# Editing a minibinder against a Gordonia glycosyltransferase

The target is a glycosyltransferase from Gordonia.

Target sequence: MQADTRTSPKLFVTLGTIRPYRLDPLIDSLLSSGLDLSRTVWQLGSSFREDLPGEVHRALGSEEMDENILAADVVITHAGVGSIMRILELGKYPVVVPRRRSRGEHVDDHQIQIASLVGRLGLAEVVEAPDLGIEDIRRAVGKRIVSQGVSS

Starting binder: MNRLKKIKKEFLKILLNYAEKNSSKKYIEHYIEILHDLLGGDFEFFTEERKREYLEMLEEARKAGDNEKNEKAIELFKKMIKNIQIDLEQ

Structure prediction before any mutation:
């Protein structure tokens, strides 16, 4: 695998606060990606773990969430409806990683349908947690969501 | 019509479908959190009073679930989702 020769994007990873479900394969995929994660901000909820690069939080308040969404080059999130709606409202194009019941990541598979919808609409880069890699993040860099009430 | 409004309407359809399939106490607890999160953020189509009314319905659903009245809790979720869908049409 060829090393990345460009500056790695600043990531915000936000996985909600739903208990007790974890999304460790997403974190593991990022750690294996070859990206420089030293500027990454993580909001992990039940997926909280020590010894991650960057800045790690269990939870963030709403103002801190907005600040981190806006400051990031790429926002990476699960397919939570609230998370996705806020990221899109702030004009960001997220990488969306649905939780799966078969991996013990949620009570059901509704996130798969949520992710499929935003992917089909061209509003998110959708990827399975074990498959998340540098190319998914590179495809998201620089993309913005434009609505009829927002100009840039 | 706001593109984000259309997306929210589609999310509600997905959530309604899953609410119709399940009534376990564990599912009710998670659905309360999902709907609470959906009510957060900038709902430009809701007044603060309207959001407060929906949050009261979620609390009533939580109490119903705590009292083993799971079908009542699910009916409150369905009612809430349908009311939000109507609000978003305006």
């Amino acid at each position: 695998m060829q090393a990345d020769t460009r500056t790695s994007p600043k990531l915000f990873v936000t996985l909600g606060t739903i208990r007790p479900y974890r999304l460790d394969p997403l974190i593991d995929s990022l750690l294996s990606s070859g990206l420089d994660l030293s500027r990454t901000v993580w909001q992990l909820g039940s997926s909280f773990r020590e010894d991650l690069p960057g800045e790690v939080h269990r939870a963030l308040g709403s103002e801190e969430m907005d600040e981190n969404i806006l400051a990031a080059d790429v926002v990476i999130t699960h397919a939570g409806v609230g998370s996705i709606m806020r990221i899109l409202e702030l004009g960001k194009y997220p990488v969306v990683v649905p939780r799966r019941r078969s991996r013990g990541e949620h009570v059901d598979d509704h996130q798969i349908q949520i992710a499929s919808l935003v992917g089909r609409l061209g509003l998110a880069e959708v990827v399975e947690a074990p498959d998340l890699g540098i190319e998914d993040i590179r495809r998201a860099v620089g993309k913005r969501i434009v609505s009829q009430g927002v100009s840039s | 019509m706001n593109r984000l409004k259309k997306i929210k309407k589609e999310f509600l359809k997905i959530l309604l479908n899953y609410a119709e399939k399940n009534s376990s106490k564990k599912y009710i607890e998670h659905y309360i959190e999902i709907l609470h999160d959906l009510l957060g953020g900038d709902f430009e189509f809701f007044t603060e009073e309207r959001k407060r009314e929906y949050l009261e319905m979620l609390e009533e659903a939580r109490k119903a679930g705590d009292n083993e009245k799971n079908e009542k809790a699910i009916e409150l979720f369905k009612k809430m989702i349908k009311n939000i869908q109507i609000d978003l049409e305006q």

Every structure and outcome here is a computed prediction, not a laboratory measurement.

## Round 1: F43Y

What happens when the binder's loop residue Phe43 gains a hydroxyl?

Prediction: F43Y ranks higher and becomes the running best. Neither ring holds a steady contact with the target, so the gain has no direct explanation. Elsewhere, binder Tyr31 gains a hydrogen bond to target His110, while binder Ile7 leaves target Met85.

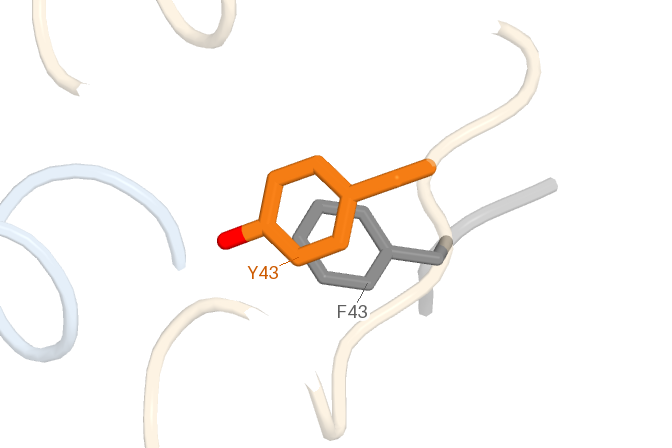
F43Y, with the old side chain gray and the new one orange; no target residue, blue in other close-ups, is near enough to draw. Each close-up shows one of several predicted models, with close polar atoms joined by dashes; the text goes by what most predictions agree on, which may be fewer bonds.

## Round 2: Y27F

Does Tyr27, in the binder's second helix, need its hydroxyl?

Prediction: Y27F ranks about the same and is not kept. Phenylalanine still rests against target Val107 but loses tyrosine's contact and hydrogen bond with target Asp108, suggesting that this bond adds little.

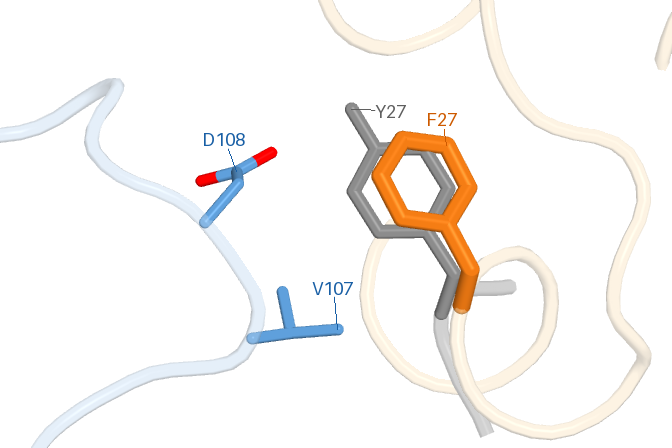
Y27F with target Val107 and Asp108.

## Round 3: L15S

How does a small, polar serine fare in place of Leu15 in the binder's first helix?

Prediction: L15S is expected to hurt greatly, so leucine stays. It lies against target Val81 and His110, whereas serine only grazes these and Ile114. Hydrogen bonds from binder Tyr27 and Tyr31 to the target also disappear. Leucine's greasy bulk probably fills space that serine leaves empty.

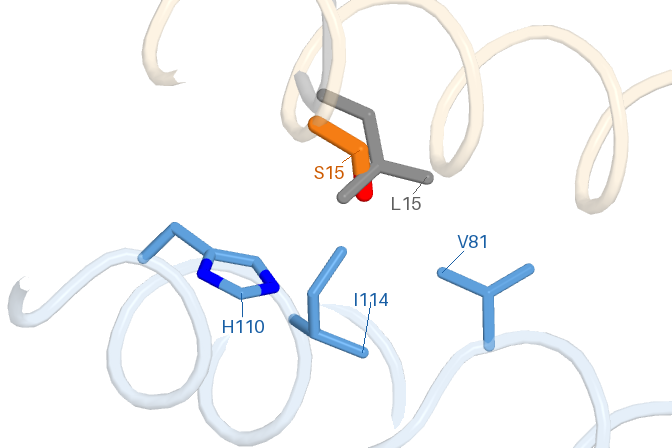
L15S with target Val81, His110 and Ile114.

## Round 4: I7W

What about tryptophan at binder position 7, in the first helix?

Prediction: I7W ranks far lower and is dropped. Isoleucine meets the target's hydrophobic Leu121 and Leu123, but with tryptophan the binder cannot be placed reliably. The large, rigid ring may not fit there.

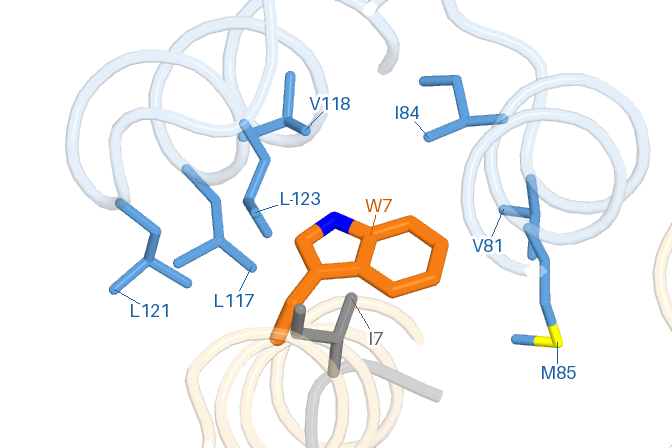
I7W with target residues including Met85, Leu121 and Leu123.

## Round 5: Y18H

Can histidine stand in for Tyr18 in the binder's first helix?

Prediction: Y18H is computed to be strongly unfavorable, and tyrosine remains. Its ring spans target Asp108, Asp109, His110 and Gln113; with histidine, the complex has no dependable arrangement. A shorter, more polar ring plausibly cannot cover this stretch.

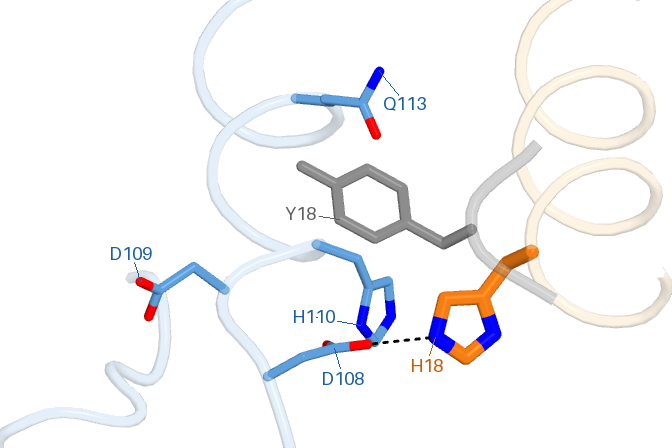
Y18H with target Asp108, Asp109, His110 and Gln113.

## Round 6: L38S/E44G

What follows from shrinking both Leu38, in the binder's second helix, and its loop residue Glu44?

Prediction: L38S/E44G ranks better, and both edits join the running best. Serine touches target Val81 as leucine did, and position 44 has no steady target contact before or after. Binder Tyr43 gains a hydrogen bond to target Glu89, and binder Tyr31 reaches target Val107. Meanwhile, binder Lys8 loses its salt bridge to Glu89, and binder Tyr27 lets go of target Asp108. This round cannot divide the credit between the edits.

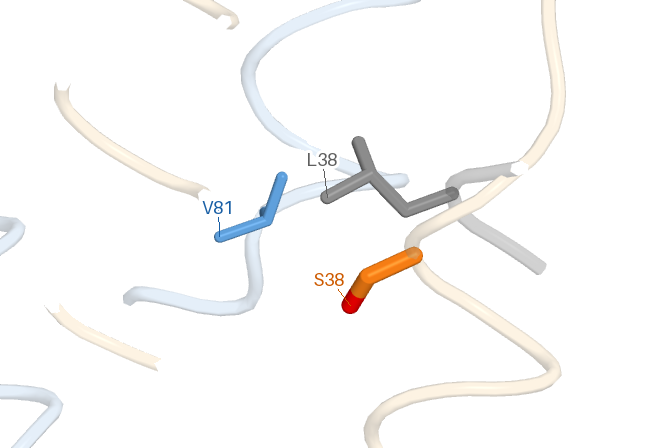
L38S with target Val81.

## Round 7: Y27K

How does a positive charge fare at binder position 27?

Prediction: Y27K is predicted to weaken binding and is set aside. Lysine keeps the contact with target Val107 but brings its charge close to target Arg101. Repulsion is a likely cause, consistent with uncharged phenylalanine being tolerated. At target Glu89, binder Lys8 regains its salt bridge while binder Tyr43 loses its hydrogen bond.

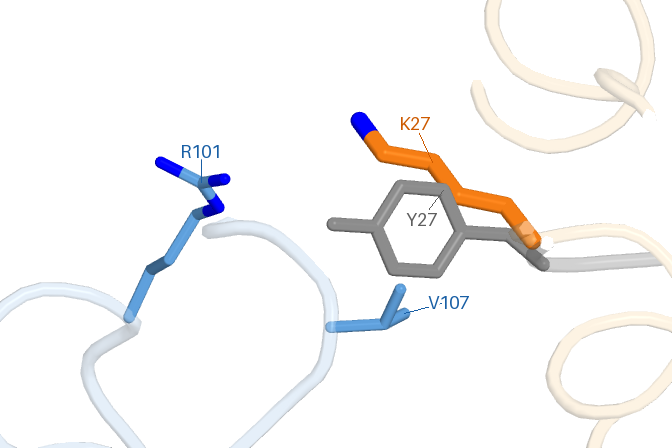
Y27K with target Arg101 and Val107.

## Round 8: I14L/Y18F

What do two conservative swaps in the binder's first helix do together?

Prediction: I14L/Y18F ranks far worse, and neither is kept. Leucine still meets target Gln113 and Ile114, but phenylalanine retains only target His110, giving up Asp108, Asp109 and Gln113. The binder shifts, and its Tyr43 loses target Met85 and Glu89. Either edit, or both, could be responsible.

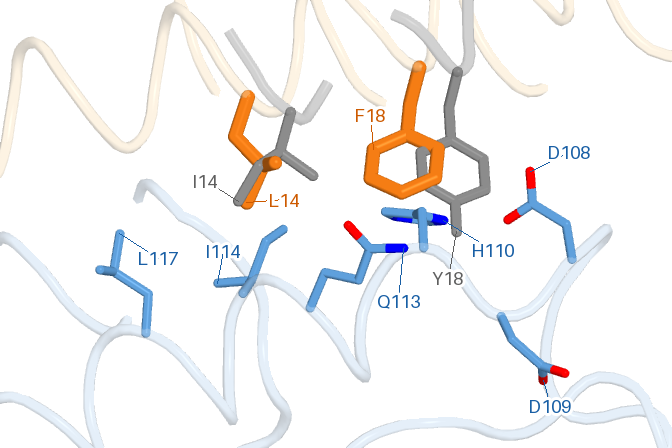
I14L/Y18F with target residues including Asp108, His110, Gln113 and Ile114.

## Round 9: R3F

What if Arg3, near the start of the binder's first helix, becomes aromatic?

Prediction: R3F leaves the ranking essentially unchanged, so arginine stays. Both side chains touch target Leu123. Phenylalanine trades a hydrogen bond to the backbone of target Leu121 for hydrophobic contact with target Ile145, apparently an even exchange.

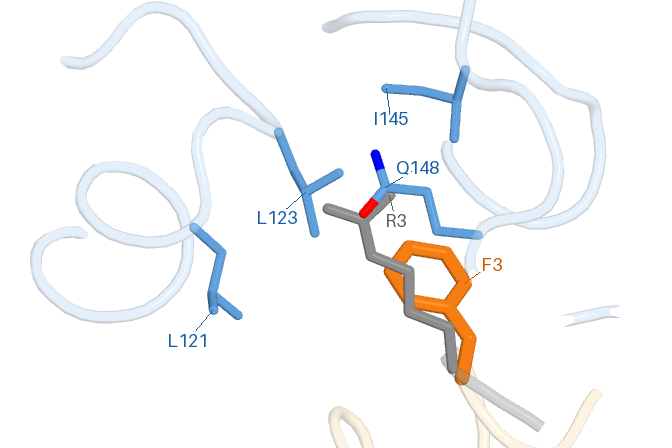
R3F with target Leu121, Leu123, Ile145 and Gln148.

## Round 10: I7Y/N22H

How does the binder respond to tyrosine at position 7 together with histidine at loop position 22?

Prediction: I7Y/N22H is computed to be highly unfavorable and is discarded. Position 22 only brushes target Asp108 either way. Tyrosine keeps target Leu123, leaves Leu121, and reaches Ile84, Met85, Leu117 and Val118. The binder shifts, with its Leu4 and Phe11 both losing Met85. As with tryptophan, a large ring may crowd this spot, although N22H could also contribute.

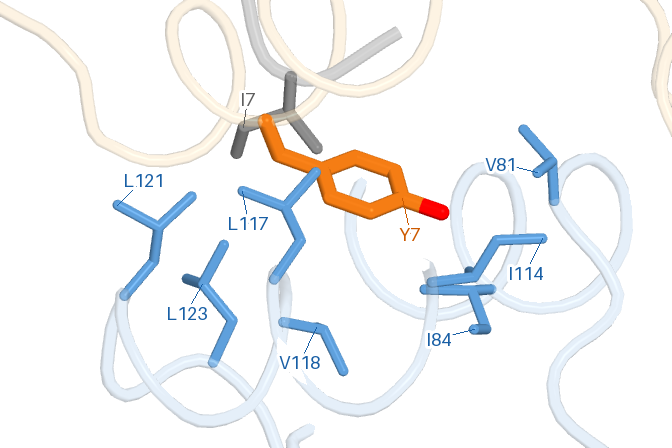
I7Y with target residues including Ile84, Leu117, Val118 and Leu123.

## Round 11: I14L

What does leucine at binder position 14 do alone?

Prediction: I14L ranks much lower, so isoleucine is retained. It sits against target Gln113 and Ile114, which leucine now scarcely reaches, and binder Arg3, Leu4 and Leu15 each lose contact with part of the target. The two isomers differ in branching, so shape probably matters here. This edit could account for round 8, leaving the effect of Y18F unresolved.

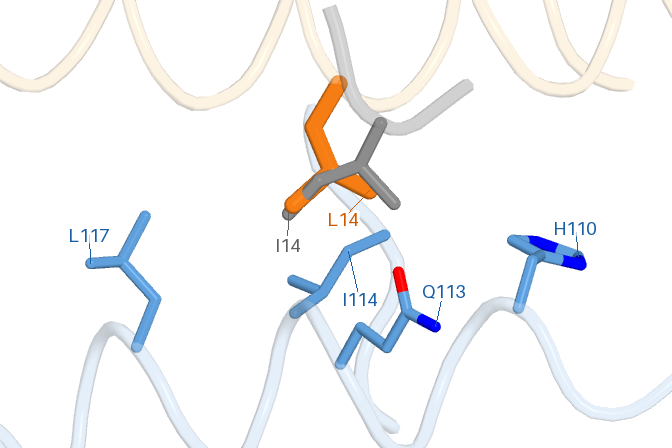
I14L with target His110, Gln113, Ile114 and Leu117.

## Round 12: K8F

What comes of replacing Lys8, in the binder's first helix, with phenylalanine?

Prediction: K8F is expected to help and enters the running best. Lysine touches target Val81 and Met85, and its salt bridge is already absent. Phenylalanine touches only Met85, but an aromatic ring may suit that nonpolar, sulfur-containing side chain better. Binder Arg3 also moves its hydrogen bonding from the backbone of target Leu121 to that of Val146 and Ser147, while binder Ile7 leaves target Leu121 and Leu123.

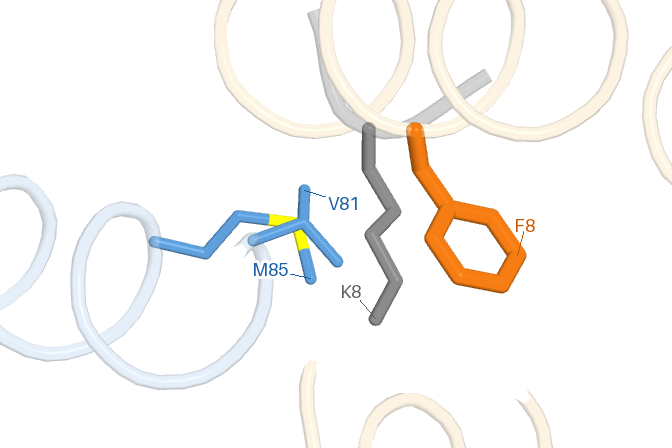
K8F with target Val81 and Met85.

## Round 13: R3F

How does phenylalanine at binder position 3 fare with Phe8 in place?

Prediction: R3F is computed to be roughly neutral and is not adopted. The ring keeps target Leu123 and adds Leu88 and Ile145, but forfeits the hydrogen bonds to the Val146 and Ser147 backbone. Hydrophobic and polar contacts again seem to balance.

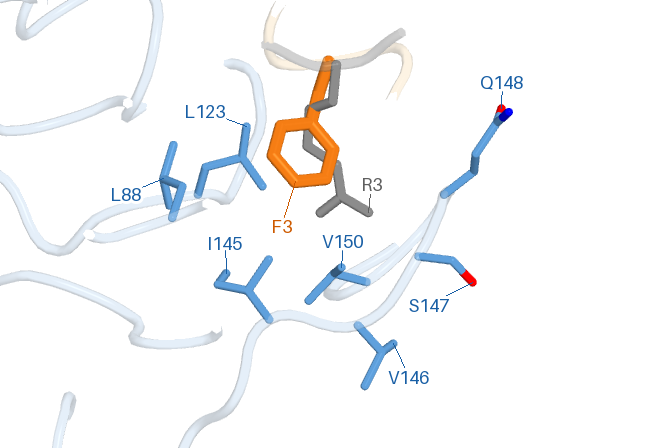
R3F with target residues including Leu88, Leu123, Ile145, Val146 and Ser147.

## Round 14: I34D

What does an acid do in place of Ile34 in the binder's second helix?

Prediction: I34D ranks about level, and the running best stands. Isoleucine leans on target His106, whereas aspartate accepts a hydrogen bond from target His110. Binder His30 picks up contact with His106, which may help compensate.

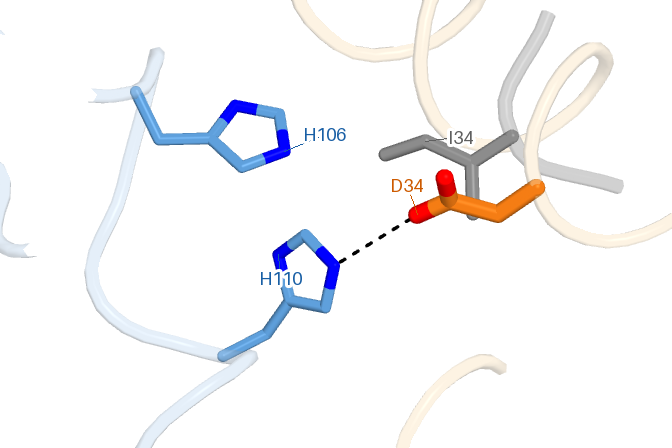
I34D with target His106 and His110.

## Round 15: R3F/S38L

What happens when R3F is paired with a return to leucine at binder position 38?

Prediction: R3F/S38L is predicted to weaken binding sharply, and neither edit is kept. Phe3 makes the same contacts as in round 13, where it was neutral, which implicates Leu38, alone or in combination. Serine skims target Val81 and Met85; leucine does likewise and also skims Gly82. Binder Leu4 loses target Leu88, and binder Tyr43 loses target Arg86, including a backbone hydrogen bond. Leucine's bulk may disturb how the nearby binder loop settles.

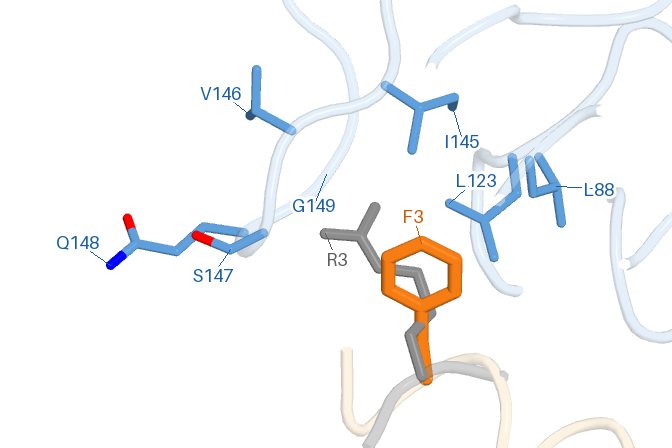
R3F with target residues including Leu88, Leu123, Ile145, Val146 and Ser147.

## What this target wants from a binder

The best design overall comes from round 12 and carries K8F/L38S/F43Y/E44G. It ranks far higher than the start, with a confidently predicted interface.

Final binder: MNRLKKIFKEFLKILLNYAEKNSSKKYIEHYIEILHDSLGGDYGFFTEERKREYLEMLEEARKAGDNEKNEKAIELFKKMIKNIQIDLEQ

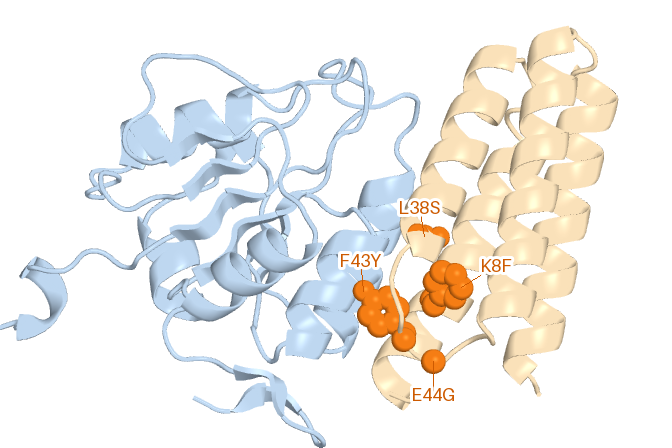
The final complex, with the target pale blue, the binder pale orange and the changed side chains as orange spheres.

The predictions favor a well-fitted hydrophobic face on the binder's first helix. Its Leu4 and Phe8 cover target Met85, Ile7 meets target Val118, Phe11 meets target Val81 and Ile114, and Ile14 sits against target Gln113 and Ile114. Binder Tyr18 spans target Asp108 to His110 and hydrogen-bonds to Gln113. Leu4 and Phe11 were never varied, so their roles are inferred from contacts alone.

On the binder's second helix, the predictions favor an uncharged ring at position 27, beside target Val107 and Arg101, and a small residue such as serine at 38. They also favor tyrosine at binder loop position 43, which ends up against target Met85, Arg86 and Glu89. Gly44 was never tested alone. There is latitude at binder position 3, for arginine or phenylalanine, and at 34, for isoleucine or aspartate.

In the binder, the predictions argue against large rings at 7, leucine in place of Ile14, serine in place of Leu15, histidine in place of Tyr18, a positive charge at 27 and, probably, leucine at 38.